Biochemist: Our target is Leucine-responsive regulatory protein, a transcription regulator, and the binder is an antibody Fv. H: marks its heavy chain and L: its light chain, and numbers simply count along each chain.

Target: MKLDRYDLKILDILSHDGRITKSKLAEAINLSVSPCWERVRRLEKAGVIQGYGARLDPSRVVKRTPVWVQIELGTHHAASFARFEKAVADTPEVTECVAVGGGVDYLVKFEADSIDAYQRTIDAWLMSDLGIERYFTYIVTKTVKRTTPPLSLHDDAS

Starting design: VH: QVQLQQWGAGLLKPSETLSLTCAVYGVSVSSHTSYWIRQPPGKGLEWIGEIYHGGIAYYNPSLKSRVTISVDTSKNQFSLKLSSVTAADTAVYYCARKVTVISGWEGRRKFIWGQGTMVTVSS VL: DIQMTQSPSSLSASVGDRVTITCRASQSISDYLNWYQQKPGKAPKLLIYAANRLNSGVPSRFSGSGSGTDFTLTISSLQPEDFATYYCQQHYSSPLTFGQGTKLEIK

The predicted pose of the binder on its target:
Amino acid sequence: MKLDRYDLKILDILSHDGRITKSKLAEAINLSVSPCWERVRRLEKAGVIQGYGARLDPSRVVKRTPVWVQIELGTHHAASFARFEKAVADTPEVTECVAVGGGVDYLVKFEADSIDAYQRTIDAWLMSDLGIERYFTYIVTKTVKRTTPPLSLHDDAS
Amino acid sequence: QVQLQQWGAGLLKPSETLSLTCAVYGVSVSSHTSYWIRQPPGKGLEWIGEIYHGGIAYYNPSLKSRVTISVDTSKNQFSLKLSSVTAADTAVYYCARKVTVISGWEGRRKFIWGQGTMVTVSS
Amino acid sequence: DIQMTQSPSSLSASVGDRVTITCRASQSISDYLNWYQQKPGKAPKLLIYAANRLNSGVPSRFSGSGSGTDFTLTISSLQPEDFATYYCQQHYSSPLTFGQGTKLEIK
């Protein structure tokens, strides 16, 4: 699907305000309501817009202990990466995992029920055949910023 | 505590196959990488190979055509076979593996070694 | 393959001396560096892992330093039982490689 500048502007606005009315969205991008709404439906049907959801503060809903962990694998074999990544995918309290360069293999974020729950998970990973050579645990004390990147960094929709 | 115990025949004739076994106590043989290392008399230490993740093995290129490392998870053991031996294969053979060390918020691995098996190939 | 160059190849020192052995990697190995002590007829004994971590049961006169390519094992006050050959070893990548060894003689 080819996106034009109106489509990109719609996506940028909806990524920050999914509750905007169709009339306000159309006004913001200088289209009438019908063509604006047709574009939104097309983006949804194409899967560019995968859905809508509330952005929650989990600390006001459930008690979670956020933890970041640095992971280094022992030898850097493709099979070791795949096995570790499967364990990550199978661990529900892991909410984020990125592969990185520069001496650490992964940064993994847990949203654990407690520090003890996190420690039981990391202990289980160490007893598994995951190839973890080294890890460092960082207990999150404050989330300073977490936002959606602006799509307006891409001016050219061609 | 994690311990390694190794065994196998120590006297071979040229062209025979060296076969050594290492038993792992205290942890699963599959929990981390297992290694074979050798040391010819009066010389330094030489990596023979290692076995990782469910039987994936890596071997010293100079030995690759003659060496096999395998794991028996039911017995919690790993083994070395080196075919077509010559006098140049005379050495003390060691099994080794990694074990977990935890200090505060950091976890790391360190090596532990078997007791060694002297293998002599008489010509 | 990562070459480990160890120096000196041998040295003589007196009881009480400070002894320094160096190990250089042909490329960066981060802190994936072990130091071993080996006495005749015995398996290598791990002294230092992770470049600077003292293994359990090893006397505090042993220490390690370095990261990247240049590593040092230090014995702060040499004892008669420290007569041995010392090896460095990297495990950053396969194959595992060892230094050629440093034979320490006490006189």

Biochemist: Where does the antibody sit?

Structural biologist: On a patch with three parts: strand residues E72, E133 to T137 and I139; helix residues including S80, R83, I115, Q119, D123 and L126; and loops around H77, G103 and D129 to I132. It mixes charge, exposed strand backbone and an oily area near I115 and I139. Every structure and every outcome we discuss is a computer prediction, not a measurement.

Biochemist: Round one is H:W105→H, in CDR-H3. Would this edit make the binder lose grip on the target?

Structural biologist: Yes, its grip is predicted to loosen, so the working design stays. W105 packs against target I115, T137 and I139, and its backbone pairs with that of T137. The variant's pose is too uncertain to read new contacts. Histidine is smaller and more polar, which probably suits this oily area less well.

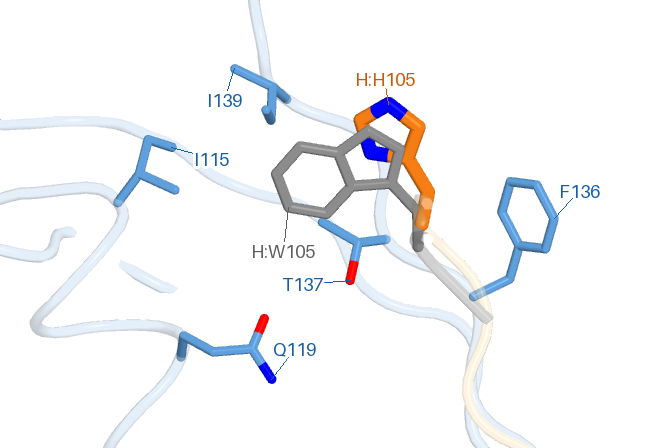
Close-up of H:W105→H, with the old side chain in gray, the new one in orange and target residues I115, Q119, F136, T137 and I139 in blue. In every panel, a dashed line is a polar contact in that particular model; some don't hold up in repeat predictions, and the text doesn't count them.

Biochemist: Next, H:Y52→W + H:G107→W, in CDR-H2 and CDR-H3. Should we consider that a downgrade from the working design?

Structural biologist: Yes, a large downgrade by prediction, and the working design is kept. Y52 packs on target H77, while G107 pairs backbone to backbone with Y135. No trustworthy pose emerges for the pair. Tryptophan is far bulkier than glycine, so crowding beside the strand is a plausible cause, but the two edits can't be separated.

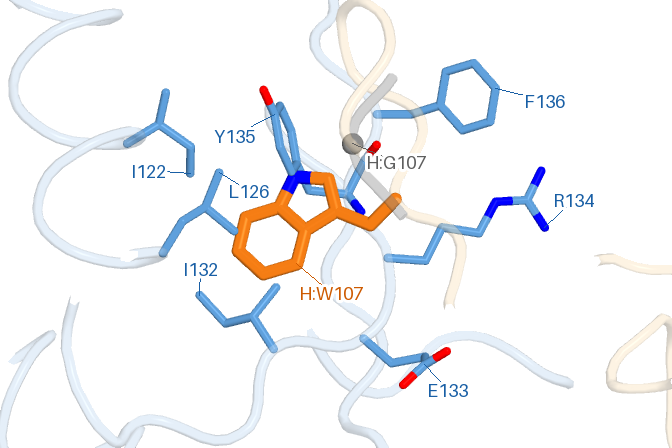
Close-up of H:G107→W, laid onto the earlier design's pose, with target residues I122, L126, I132, E133, R134, Y135 and F136.

Biochemist: Round three changes CDR-H3 twice: H:K98→R + H:R108→Y. Would it leave the antibody binding any differently?

Structural biologist: Yes, more weakly, the model predicts, and we stay with the working design. K98 forms a salt bridge with target E133. R108 packs on R134 despite their like charges. Arginine keeps the positive charge at 98, and tyrosine removes the like charge at 108, so simple charge counting doesn't explain the loss. The uncertain pose doesn't either.

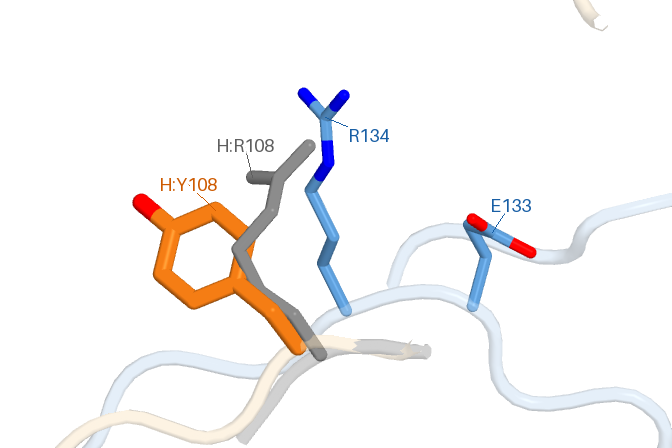
Close-up of H:R108→Y, with target residues E133 and R134.

Biochemist: I need something at least as good as the working design. Does H:Y52→L + H:E106→Y clear that bar?

Structural biologist: No, it is expected to fall short, and it isn't carried forward. Y52 lies against target H77; E106 has a salt bridge with R134 and packs on F136. The variant's contacts can't be read with confidence. Tyrosine can't supply glutamate's negative charge to R134, which may matter, though either edit could be responsible.

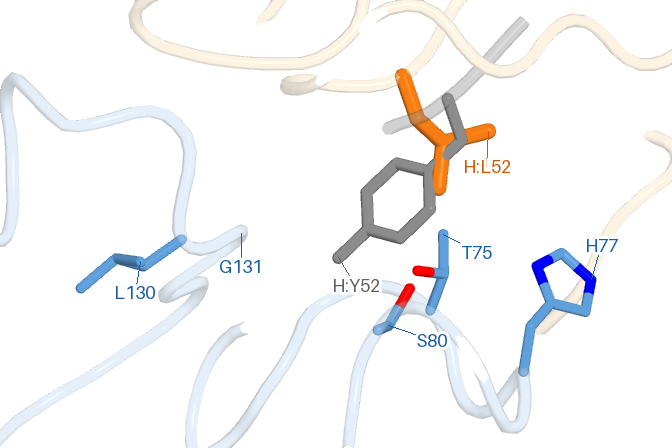
Close-up of H:Y52→L, with target residues T75, H77, S80, L130 and G131.

Biochemist: Round five is H:G54→V + L:D31→Y, in CDR-H2 and CDR-L1. Does the binder lose grip?

Structural biologist: Yes, its predicted grip loosens greatly, so the working design is unchanged. Both starting residues make only glancing contact, G54 with target D129 and D31 with R134. The new pose is unreliable. Losing a negative charge near R134 may hurt, but the pair doesn't show which edit does the damage.

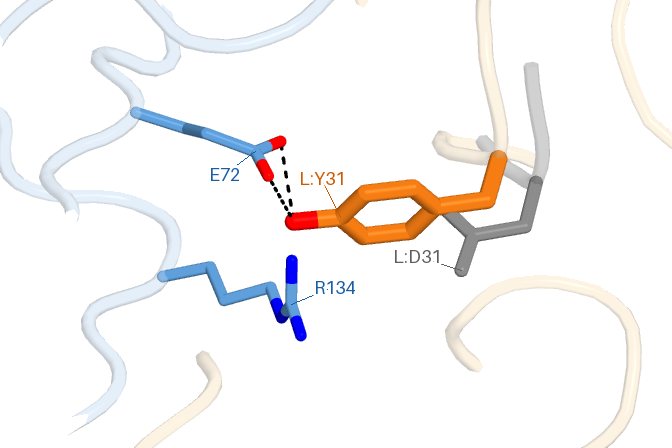
Close-up of L:D31→Y, with target residues E72 and R134.

Biochemist: Now H:H53→N + L:N55→D, both in second CDR loops. Is this variant a downgrade?

Structural biologist: No, essentially a lateral move by prediction, so the working design remains. H53 packs on target S80, R83, D129 and L130, and its side chain hydrogen-bonds to the backbone of D129. N53 packs only on D129, but bonds to the backbone of S128 through its side chain and to D129 through its own backbone. Position 55 has no steady contact either way. Asparagine is smaller but still polar, so new hydrogen bonds may offset the lost packing.

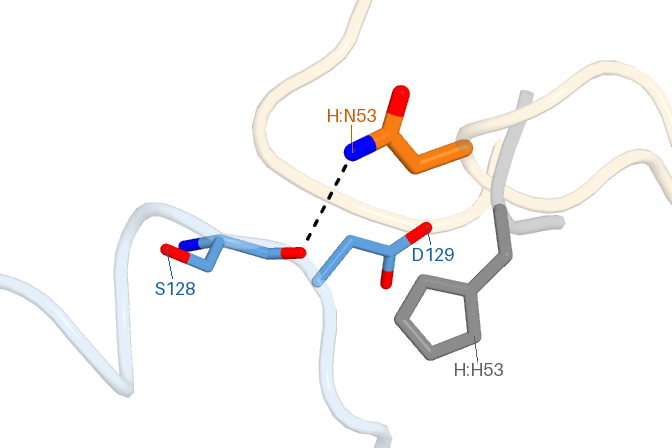
Close-up of H:H53→N, with the old binder laid onto the new pose and target residues S128 and D129.

Biochemist: Round seven stays in the light chain: L:Y32→L + L:Y92→N, in CDR-L1 and CDR-L3. Would the antibody bind any differently?

Structural biologist: Yes, far more weakly, according to the prediction, and the working design holds. Y32 hydrogen-bonds to target E72 and packs on E133, while Y92 has no steady contact. The variant's pose can't be trusted. Leucine's side chain can't hydrogen-bond to E72, a likely part of the problem, though Y92→N may contribute.

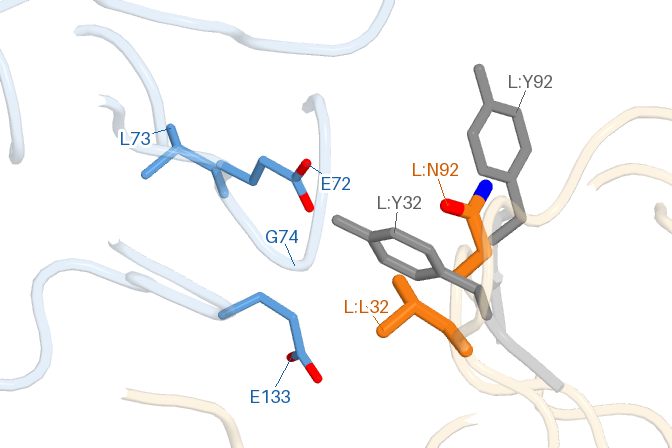
Close-up of L:Y32→L + L:Y92→N, with target residues E72, L73, G74 and E133.

Biochemist: What about H:Y52→E + L:Y32→H? Is it at least as good as the working design?

Structural biologist: Yes, it is predicted to match it, but without a gain it isn't adopted. E52 replaces packing on target H77 with hydrogen bonds to T75 and H77. H32 in the light chain keeps the bond to E72 but loses the packing on E133. Elsewhere, the E106 salt bridge with R134 disappears. Histidine, like tyrosine, can hydrogen-bond, which may help explain why this change is tolerated.

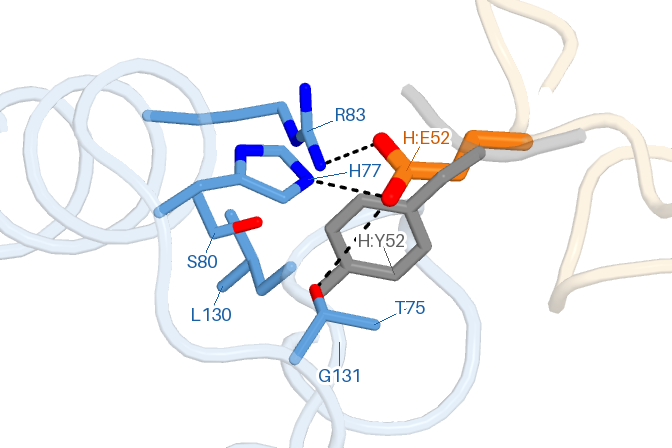
Close-up of H:Y52→E, with target residues T75, H77, S80, R83, L130 and G131.

Biochemist: Round nine is H:Y58→W + H:E106→Q, in CDR-H2 and CDR-H3. Does it lose grip?

Structural biologist: No, its predicted grip stays about the same, and the working design carries on. W58 still packs on target H77 but loses tyrosine's hydrogen bond to it. Q106 still packs on F136 without the salt bridge to R134. Tryptophan is also aromatic, which probably preserves the stacking surface at 58.

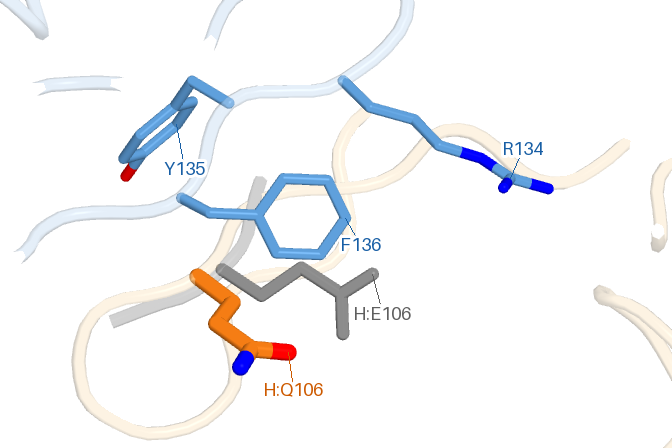
Close-up of H:E106→Q, with target residues R134, Y135 and F136.

Biochemist: And H:Y58→E + L:Y32→G? Is that a downgrade?

Structural biologist: Yes, a large one by prediction, so it is set aside. Y58 packs on and hydrogen-bonds to target H77; Y32 bonds to E72 and packs on E133. The replacement contacts are too uncertain to describe. Glycine has no side chain with which to reach E72, a probable handicap, but Y58→E changes at the same time.

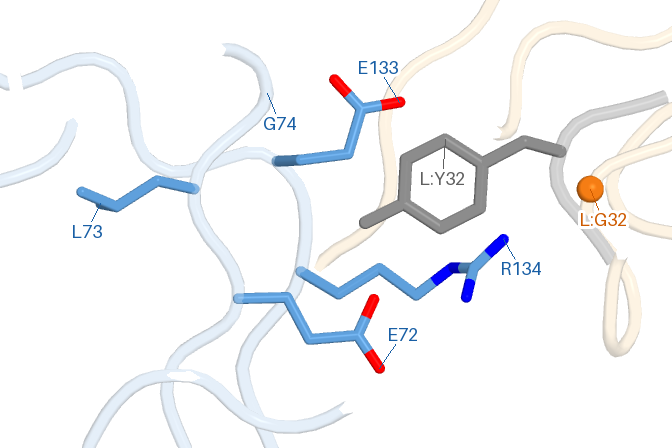
Close-up of L:Y32→G, with target residues E72, L73, G74, E133 and R134.

Biochemist: Round eleven is H:E106→S + L:S30→R, in CDR-H3 and CDR-L1. Would it bind any differently?

Structural biologist: Yes, more strongly, the model predicts, and it becomes the working design. S106 keeps the packing on target F136 but gives up the salt bridge with R134. S30 had no steady contact; R30 forms a salt bridge with E72, packs on G103 and hydrogen-bonds to its backbone. Arginine's positive charge suits E72, a likely source of the gain, though the edits aren't tested apart.

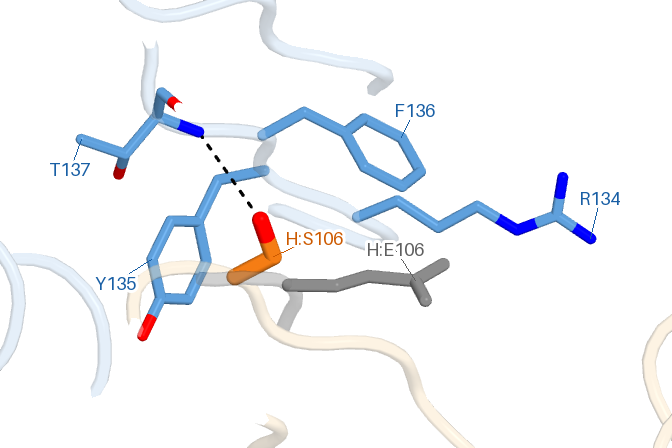
Close-up of H:E106→S, with target residues R134, Y135, F136 and T137.

Biochemist: On that design, take H:I102→K alone, in CDR-H3. Is it at least as good?

Structural biologist: Yes, and it is predicted to surpass it, so K102 is carried forward. I102 only grazes target Y135, whereas K102 forms a salt bridge with D123. Opposite charges meeting is the natural explanation, and here no second edit clouds it.

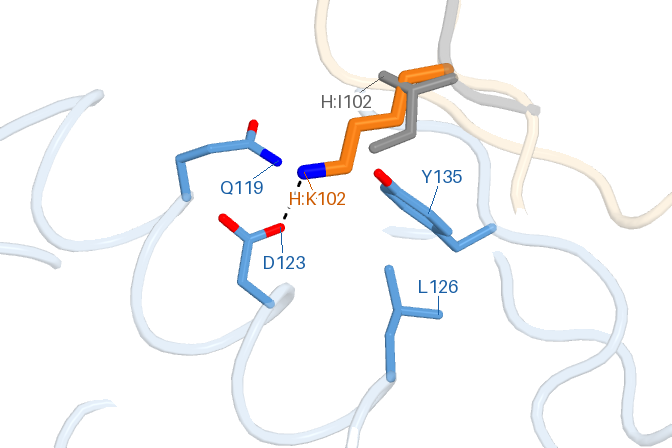
Close-up of H:I102→K, with target residues Q119, D123, L126 and Y135.

Biochemist: Round thirteen is H:G104→W + H:R109→T, again in CDR-H3. Does the binder lose grip?

Structural biologist: Yes, its grip is predicted to loosen, and the working design stays put. W104 gains a backbone hydrogen bond to target Q119. T109 keeps its backbone pairing with E133 and adds a hydrogen bond there, but loses R109's side-chain bonds to the backbones of L126 and I132. Threonine is much shorter than arginine, which may explain that loss; W104's share is unknown.

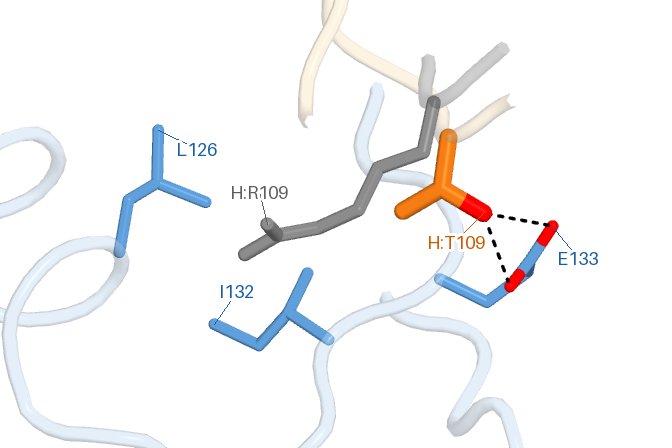
Close-up of H:R109→T, with target residues L126, I132 and E133.

Biochemist: Then H:Y52→P + H:W105→L, in CDR-H2 and CDR-H3. Is this a downgrade?

Structural biologist: No, an upgrade by prediction, and it becomes the working design. Y52 packs on target T75, which P52 hardly meets. L105 keeps W105's packing on I115, Q119, T137 and I139, and its backbone bond to T137. Leucine is also oily, which fits the preserved contacts, but they don't explain the improvement or say which edit brings it.

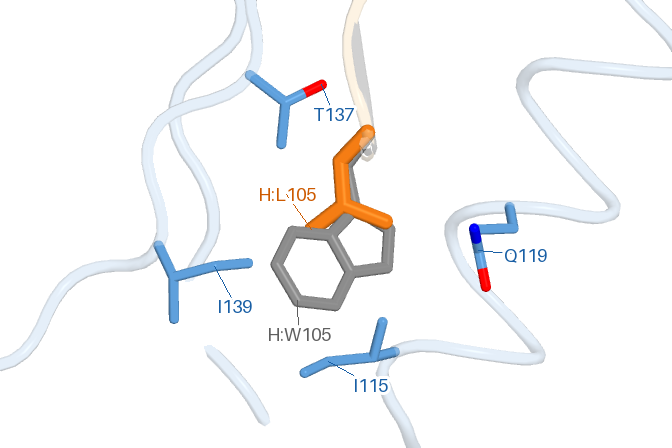
Close-up of H:W105→L, with target residues I115, Q119, T137 and I139.

Biochemist: So which design is best overall?

Structural biologist: This last one, with H:P52, H:K102, H:L105, H:S106 and L:R30. It is predicted to bind far more strongly than the start, with moderate confidence in its interface. Whether it really binds is unknown.

Final design: VH: QVQLQQWGAGLLKPSETLSLTCAVYGVSVSSHTSYWIRQPPGKGLEWIGEIPHGGIAYYNPSLKSRVTISVDTSKNQFSLKLSSVTAADTAVYYCARKVTVKSGLSGRRKFIWGQGTMVTVSS VL: DIQMTQSPSSLSASVGDRVTITCRASQSIRDYLNWYQQKPGKAPKLLIYAANRLNSGVPSRFSGSGSGTDFTLTISSLQPEDFATYYCQQHYSSPLTFGQGTKLEIK

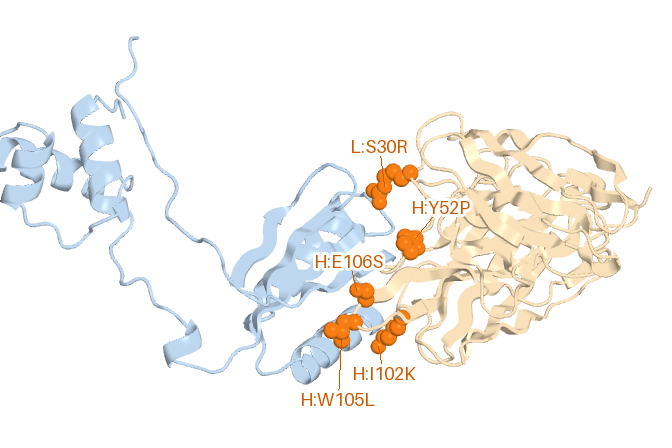
The whole final complex, with the target in pale blue, the binder in pale orange and the side chains that differ from the start as orange spheres.

Biochemist: What does this target want from a binder?

Structural biologist: The predictions favor matching each part of the patch. H:105 needs an oily side chain against I115 and I139: leucine keeps the contacts, while histidine alone is predicted to weaken binding. A lysine at H:102 facing D123 is the clearest gain. An arginine at L:30 facing E72 and G103 looks useful, though it arrived together with S106.

At L:32, a side chain that can hydrogen-bond to E72 seems wise; histidine is tolerated, whereas leucine and glycine appear only in much weaker pairs. At H:58, an aromatic beside H77 looks safer than glutamate. H:106 tolerates losing its charge, since glutamine and serine both keep the packing on F136. Keeping arginine at H:109 and lysine at H:98 is prudent, as is the aspartate at L:31, which has a salt bridge with R134 in the final model.

I'd avoid bulk at H:G107 and H:G54, though neither was tested alone. H:52 gives no clear rule: its outcomes vary with the edits that accompany it.